The target is a bacterial HTH hxlR-type domain-containing protein: METQILPECPVETTLSLISNRWKVLIIRDLLTGKKRFGELKNSIGNISQKVLTSNLKDMKEAGLITRTVYAEVPPRVEYELTEMGLSLNTVLEAMVVWGKEYKKKQI

The starting binder is an antibody Fv: VH: QVQLQESGPGLVKPSQTLSLTCSFSGFSFDLLFERIGWIRQPSGKGLEWLAYIDYDDVSGYNPSLKSRLTISKDTSKNQVSLKITSVTAADTAVYFCAREELITKAYWGQGTLVTVSS VL: DIQMTQSTSSLSASVGDRVTITCRASQRVGLMLAWYQQKPGKAVKLLIYYAKSLASGVPSRFSGSGSGTDYTLTISSLQQEDFATYFCQQSSSLPLTFGQGTKLEIK

A model of the two together, with the target as the first chain:
């Protein structure tokens, strides 16, 4: 059993939560509501089932998403952003603002 | 500043295809968290979501209308288009396009009226 | 589909009044609820996202509350420019759906 160890630096901690394009794309898709695994895989495209599973597990353990199993026949499994996961929007907004200004200054 | 402008035919006859264009400025549709969607409002009635398309060309459609809808984008022209086939009087509405960024920001056009009448 | 119900279609009030508009979802939508303002001939304006977060440029007299299925939009001291139609919208599950609207009129 592995326990997540957070960096001492708060900036580094934040970076670890959005460190790869798969995590960013999962956040993008869940901002429009809950999705099933297949919906996420289809929307993201060039991602293997193994890589998607690993990233969803990491994000769940980090408290950014929930995985809910509905007791139906067959069971329905959905992924959804938590309130903590949604709160990353302030970080993403700041990155957009800064990145747009940076791009304006590049020749 | 972010601006969206709908354009459409104004009047369309029943059974024809309705084509709408959303022209935008103030952004380049180049963020992973961007999507542009279409919403309509029949006179004196509520809003009905029709479709969206995102930066990666992933689209979603209202299931009740999916068989008649096609959304597409042309980023080189800063445009998103919607087609609705086999229109009837029930498709008479004001049509809006809207841009959403991180769901915390939304920008709507002023809407364009489309009337379906023989 | 998730139905959004605004039980009051029209509401009369005077400048300075405190106004509350309600919205009920047929299923849990959590924080995935927005409020919009619509005036004839003008672009629709986002007021509240995540059920209670104030959108940029929106006056602080607007506030949102609720979670789960029951939501309210409150205008603490009504101004002349606030006479409009107000819609709730859920983004928890596709298709995106709106309430029927509540028209706020001068008394």
């Amino acid at each position: 059993m592995e326990t997540q160890i957070l960096p001492e630096c708060p900036v580094e901690t934040t970076l670890s939560l959005i460190s790869n394009r798969w995590k960013v794309l999962i956040i993008r898709d869940l901002l429009t509501g809950k999705k099933r695994f297949g919906e996420l895989k289809n929307s993201i495209g060039n991602i293997s089932q193994k890589v998607l599973t690993s990233n969803l597990k990491d994000m769940k353990e980090a408290g950014l998403i929930t995985r809910t199993v509905y007791a139906e026949v067959p069971p329905r499994v959905e992924y959804e952003l938590t309130e903590m996961g949604l709160s990353l929007n302030t970080v993403l907004e700041a990155m957009v603002v800064w990145g747009k200004e940076y791009k304006k200054k590049q020749i | 500043q972010v601006q969206l402008q709908e354009s459409g035919p104004g009047l369309v006859k029943p059974s024809q295809t309705l084509s709408l264009t959303c022209s935008f400025s103030g952004f380049s549709f180049d963020l992973l968290f961007e999507r542009i969607g279409w919403i309509r409002q029949p006179s004196g009635k509520g809003l009905e979501w029709l479709a969206y398309i995102d930066y990666d060309d992933v689209s979603g459609y209202n299931p009740s209308l999916k068989s008649r809808l096609t959304i597409s984008k042309d980023t080189s022209k800063n445009q998103v288009s919607l087609k609705i086939t086999s229109v009837t009087a029930a498709d008479t509405a004001v049509y809006f396009c809207a841009r959403e960024e991180l769901i915390t920001k939304a920008y709507w056009g002023q809407g364009t009226l489309v009337t379906v009448s023989s | 589909d998730i139905q959004m119900t605004q039980s009051t279609s029209s509401l009369s009030a005077s400048v300075g009044d405190r106004v509350t508009i309600t919205c009920r979802a047929s299923q849990r939508v959590g924080l995935m609820l927005a409020w919009y303002q619509q005036k004839p001939g003008k672009a629709v304006k986002l007021l509240i996202y995540y059920a209670k977060s104030l959108a940029s440029g929106v006056p602080s007299r607007f506030s949102g509350s609720g979670s789960g299925t029951d939501y309210t939009l409150t205008i603490s001291s009504l101004q002349q420019e606030d006479f409009a139609t107000y819609f709730c919208q859920q983004s928890s599950s596709l298709p995106l759906t709106f309430g029927q609207g509540t028209k706020l009129e001068i008394k």

The site is mostly helical. One stretch of the target presents Val24, Leu25, Arg28, Asp29, Leu31 and Thr32, followed by a loop from Gly33 to Lys35. Another runs from Glu83 to Lys100. Binder residues are marked heavy or light and numbered sequentially along each chain.

All structures here, and all verdicts on binding, are computed rather than measured. Each step tries one replacement on the working design, the best variant so far.

Would heavy F33W hurt how the binder sticks to the target? Yes, it is predicted to hurt. Heavy Phe33, in CDR-H1, rests against target Val24, Arg28, Leu31 and Leu92, spanning both stretches. Tryptophan may be too large for this space, but it cannot be placed reliably, so the cause is uncertain. Phenylalanine stays.

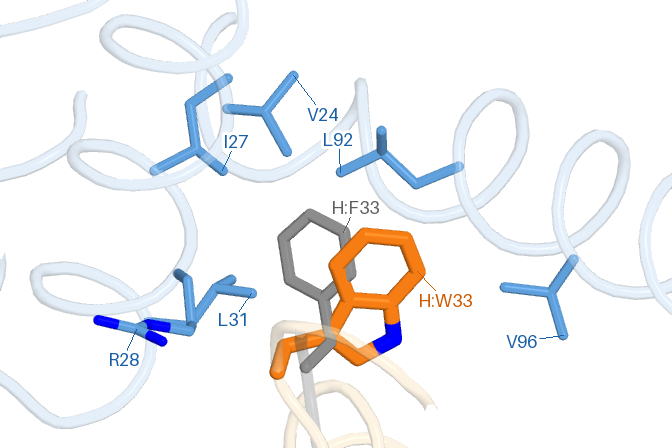
Heavy F33W is shown with the old side chain in gray, the new one in orange, and target Val24, Ile27, Arg28, Leu31, Leu92 and Val96 in blue. Throughout, dashed lines are the polar contacts of just the one model drawn; the text follows the consensus of the predictions, so the two can differ.

Does heavy D54F improve recognition of the target? Yes, predicted recognition improves greatly, and the replacement is kept. Heavy Asp54, in CDR-H2, forms a salt bridge with target Arg28 but sits near the like charge of target Asp29. Phenylalanine instead lies against target Arg28 and Thr32. Heavy Leu32 gains contact with target Val24 and Arg28, including a backbone hydrogen bond to the arginine, while light Ser91 loses its backbone bond to target Gly33. Added packing and relief from repulsion probably outweigh the lost salt bridge.

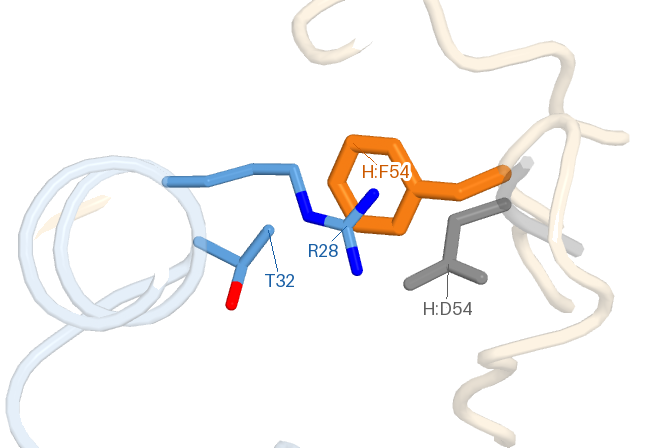
Heavy D54F is shown with target Arg28 and Thr32.

Is it true that heavy L31N changes binding very little? No, modelled binding improves, and asparagine joins the working design. In CDR-H1, heavy Leu31 touches target Val96 and Lys100, whereas asparagine keeps only Val96. Heavy Leu32 and Phe33 also lose some packing. A polar residue may suit this spot, but the contacts do not explain the gain.

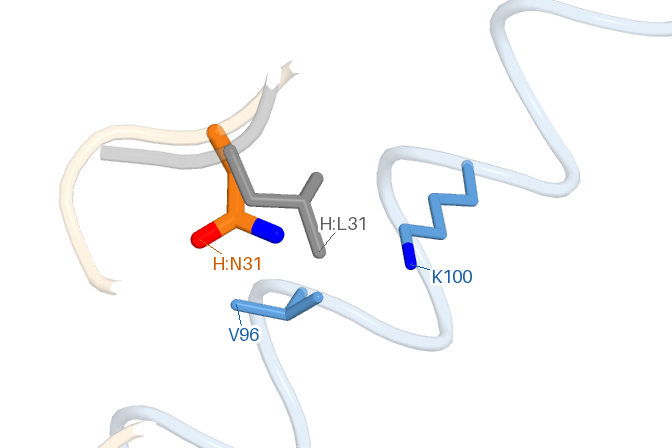
Heavy L31N is shown with target Val96 and Lys100.

What outcome is expected from heavy D56K? Binding is likely to be severely impaired, so aspartate stays. Heavy Asp56, in CDR-H2, forms a salt bridge with target Arg28. Lysine finds no lasting partner, plausibly because the arginine repels it. The bond from heavy Leu32 to that arginine also goes, as do light Tyr50's hydrogen bond to the target Leu86 backbone and its contact with target Asn89.

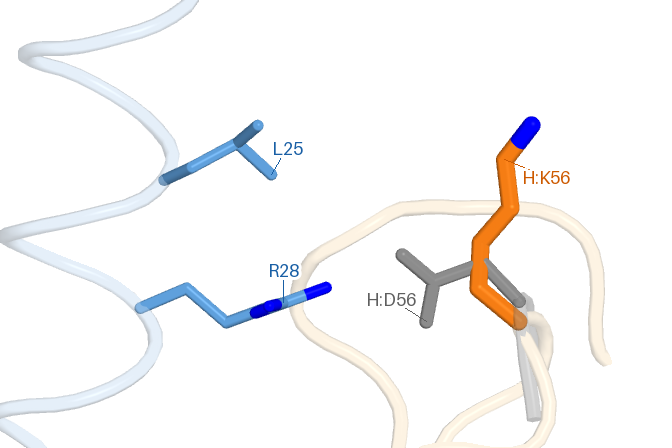
Heavy D56K is shown with target Leu25 and Arg28.

Would heavy F54Y weaken the binder's hold? No, it is predicted to have no real effect. Tyrosine still lies against target Arg28, though it loses Thr32, and heavy Phe33 loses target Leu31. Either ring seems to serve beside the arginine, with no evident benefit from the hydroxyl. The working design keeps phenylalanine.

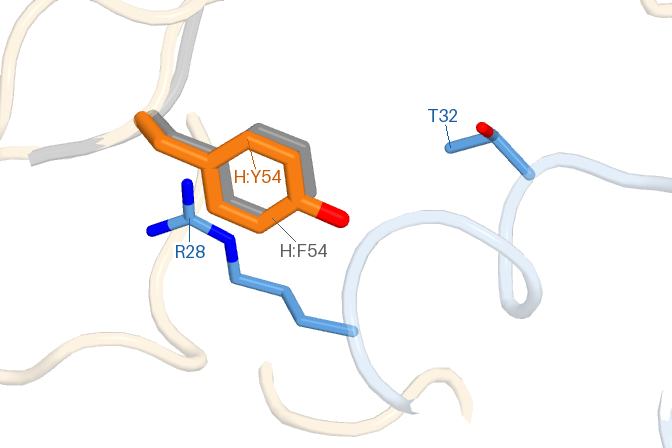
Heavy F54Y is shown with target Arg28 and Thr32.

Does light L94F confer better recognition? No, computed recognition is about the same, and leucine remains. Light Leu94, in CDR-L3, only grazes target Thr32 and Lys35, and phenylalanine grazes Thr32 alone. Heavy Tyr52 loses a hydrogen bond to that threonine at no apparent overall cost.

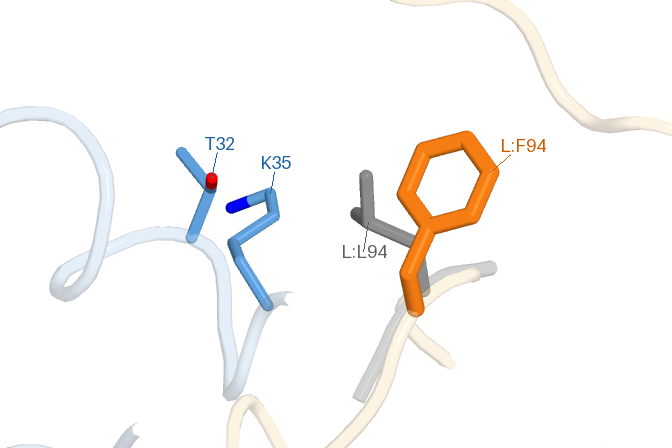
Light L94F is shown with target Thr32 and Lys35.

Is it true that light Q27W leaves binding nearly unchanged? Yes, that is the prediction. Both glutamine and tryptophan at this CDR-L1 position merely brush target Lys34. The position is probably too peripheral for a large ring to help, and glutamine is retained.

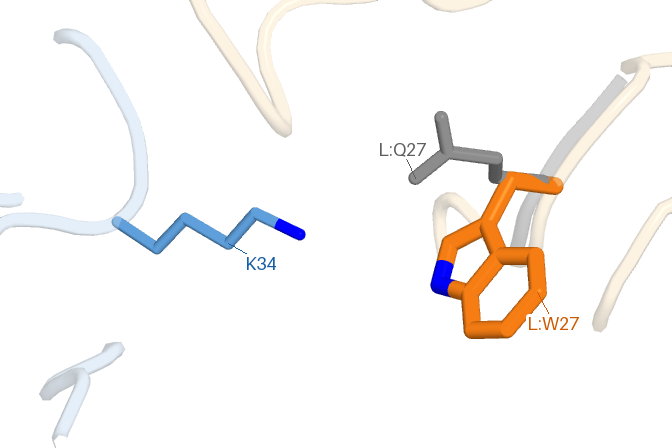
Light Q27W is shown with target Lys34.

How is heavy F54D expected to compare with the working design? Binding is predicted to be impaired, so phenylalanine stays. Restoring aspartate removes the ring from target Arg28 and Thr32 and returns a negative charge to the vicinity of target Asp29, this time without the salt bridge. Heavy Arg35 now sits near the like charge of target Arg28, heavy Leu32 and Tyr52 lose hydrogen bonds, and heavy Phe33 loses target Leu31. The comparison favors the ring in both directions.

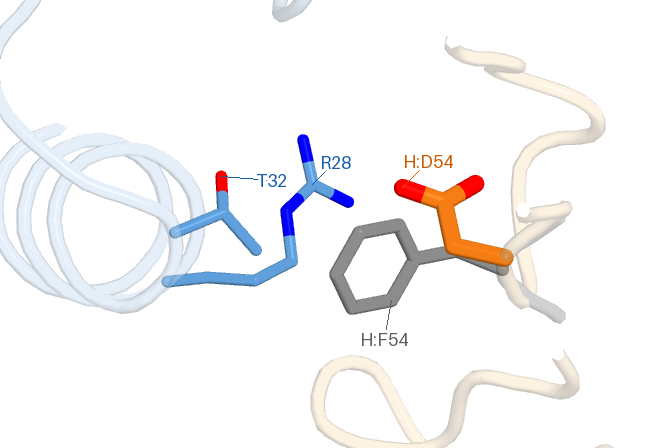
Heavy F54D is shown with target Arg28 and Thr32.

Would heavy D56F hurt binding? Yes, it is predicted to hurt badly, and it is set aside. The replacement removes the acid that pairs with target Arg28, which is the likely cause, although the ring's position is too uncertain to interpret. What suits heavy position 54 does not transfer to position 56, even though both face the same arginine.

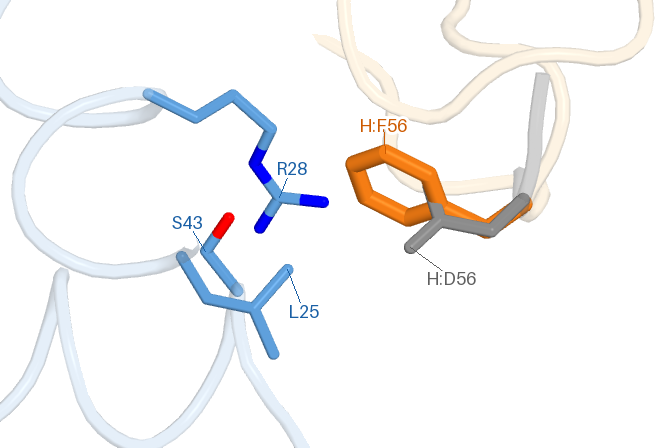
Heavy D56F is shown with target Leu25, Arg28 and Ser43.

Does light S91N improve recognition? No, modelled recognition is essentially unaffected. Light Ser91, in CDR-L3, has a backbone-to-backbone hydrogen bond with target Gly33 in the current working design. Asparagine bonds to the backbone of target Leu31 instead. This looks like an even trade, and serine stays.

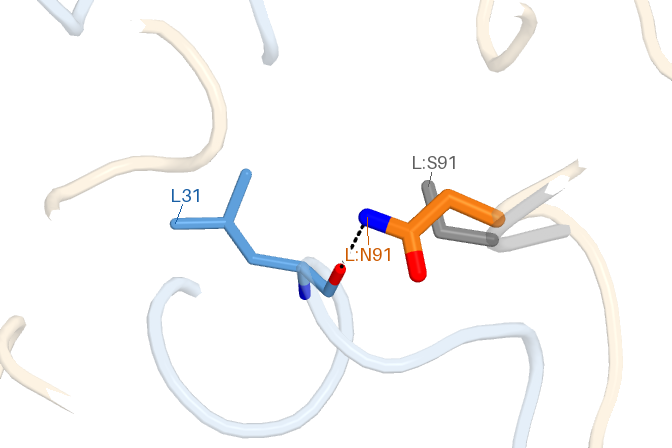
Light S91N is shown with target Leu31.

Is it true that heavy L102K makes little difference? No, predicted binding deteriorates, so leucine is retained. Heavy Leu102, in CDR-H3, sits against target Leu92 and Glu93. Lysine touches target Leu31, Asn89 and Glu93, but leaves Leu92 and forms no salt bridge with the glutamate. Heavy Ile103 and Thr104 lose packing, and light Tyr50 loses its bond to the target Leu86 backbone. An unpaired charge is probably a poor substitute for nonpolar contact here.

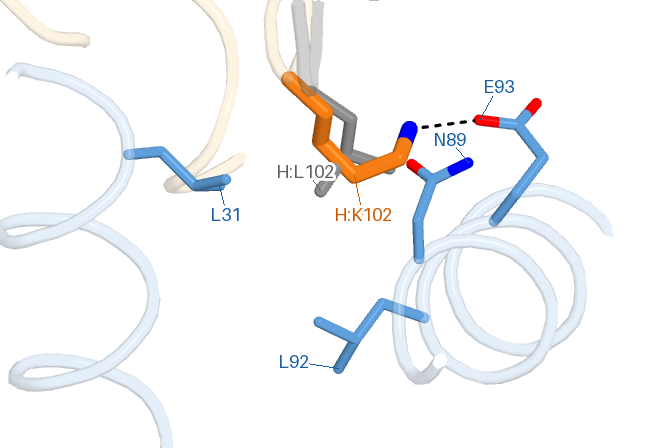
Heavy L102K is shown with target Leu31, Asn89, Leu92 and Glu93.

What is the expected effect of heavy D56S? Binding is likely impaired, and aspartate stays. Serine makes a hydrogen bond to target Arg28 in place of the salt bridge, and heavy Leu32 loses its backbone bond to the same residue. The predicted penalty is smaller than with lysine or phenylalanine, suggesting that a neutral polar partner does part of the acid's job.

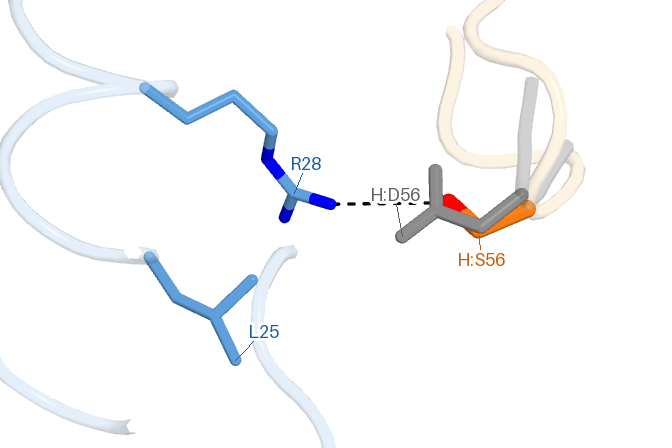
Heavy D56S is shown with target Leu25 and Arg28.

Would light L94T loosen the binder's grip? No, little effect is expected, and the working design is unchanged. Leucine's faint contacts with target Thr32 and Lys35 become a faint contact with Thr32 alone. Since an aromatic and a small polar residue both fare like leucine, this side chain probably contributes little.

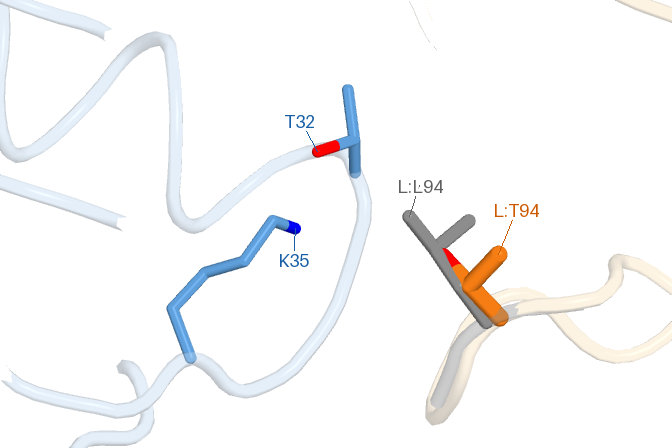
Light L94T is shown with target Thr32 and Lys35.

Does heavy D56R give better recognition? No, computed recognition worsens sharply, and the replacement is dropped. The salt bridge with target Arg28 disappears, and the new arginine settles on nothing in the target. Heavy Leu32 loses its bond to target Arg28, and heavy Thr104 loses contact with target Asn89. As with lysine, turning an attraction into a repulsion is the likely explanation.

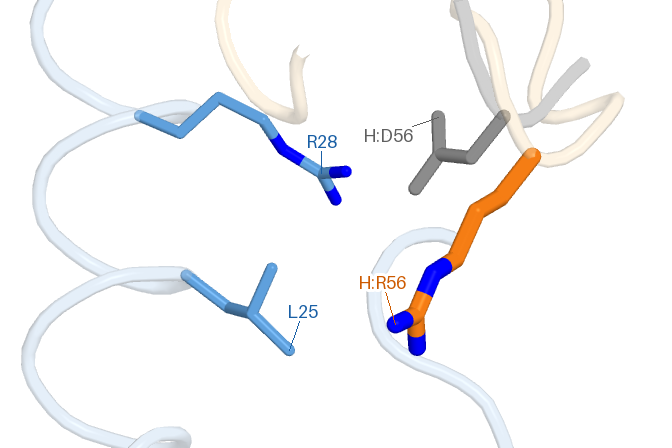
Heavy D56R is shown with target Leu25 and Arg28.

Is it true that heavy E101H hardly alters binding? Yes, predicted binding is comparable, so glutamate remains. Heavy Glu101, in CDR-H3, pairs with target Lys100 in the starting design but now only skims target Val96. Histidine rests on Val96 and hydrogen-bonds to target Glu93, and heavy Arg99 is no longer near the like charge of target Lys100. These changes look favorable, so the contacts leave the lack of gain unexplained.

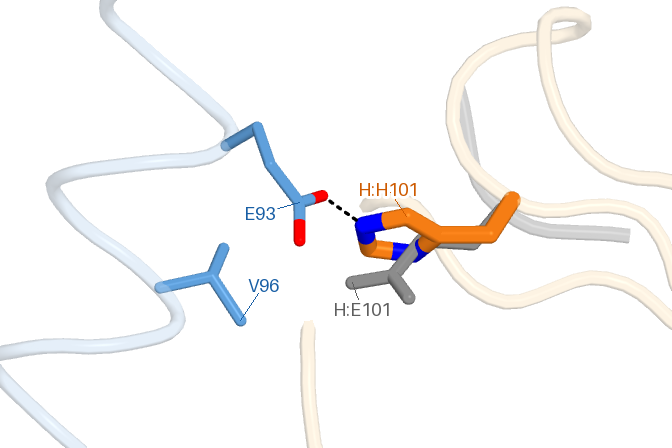
Heavy E101H is shown with target Glu93 and Val96.

What outcome is expected from heavy I103N? Binding is predicted to improve, and the replacement is kept. Heavy Ile103, in CDR-H3, lies against target Leu31. Asparagine preserves that contact and adds a hydrogen bond to the leucine's backbone. Heavy Val58 gains contact with target Arg28, while heavy Phe33 loses target Leu31 and light Tyr50 loses its bond to target Leu86. The gain plausibly comes from satisfying a backbone polar group while staying in contact.

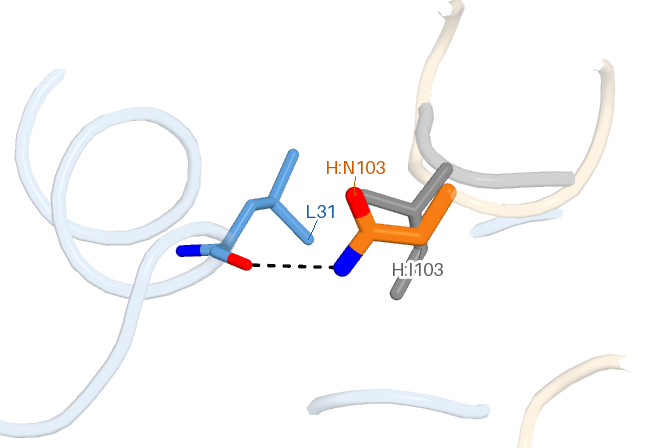
Heavy I103N is shown with target Leu31.

The best design overall carries heavy L31N, D54F and I103N and is predicted to bind far better than the start: VH: QVQLQESGPGLVKPSQTLSLTCSFSGFSFDNLFERIGWIRQPSGKGLEWLAYIFYDDVSGYNPSLKSRLTISKDTSKNQVSLKITSVTAADTAVYFCAREELNTKAYWGQGTLVTVSS VL: DIQMTQSTSSLSASVGDRVTITCRASQRVGLMLAWYQQKPGKAVKLLIYYAKSLASGVPSRFSGSGSGTDYTLTISSLQQEDFATYFCQQSSSLPLTFGQGTKLEIK

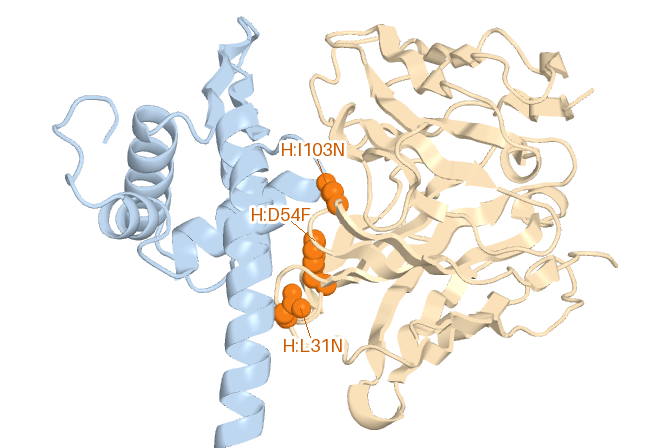
The whole final complex is shown with the target in pale blue, the binder in pale orange, and side chains that differ from the start as orange spheres.

The final interface is modelled with confidence, and the predictions favor a binder built around target Arg28. They call for aspartate at heavy 56 to pair with its charge, and phenylalanine or tyrosine at heavy 54 to lie against it. They prefer phenylalanine at heavy 33 and leucine at heavy 102, both reaching target Leu92. Asparagine is favored at heavy 103, where it bonds to the target backbone, and at heavy 31, for less clear reasons. Light Leu31, Met32 and Tyr50 cover target Leu86, while light Ser91 and Ser92 bond to the target loop through their backbones.

The replacements tried at light 27, 91 and 94 and heavy 101 make little predicted difference. The choices the predictions disfavor are an acid at heavy 54 beside target Asp29, tryptophan at heavy 33, lysine at heavy 102 and, above all, giving up heavy Asp56, especially for a positive or bulky aromatic side chain.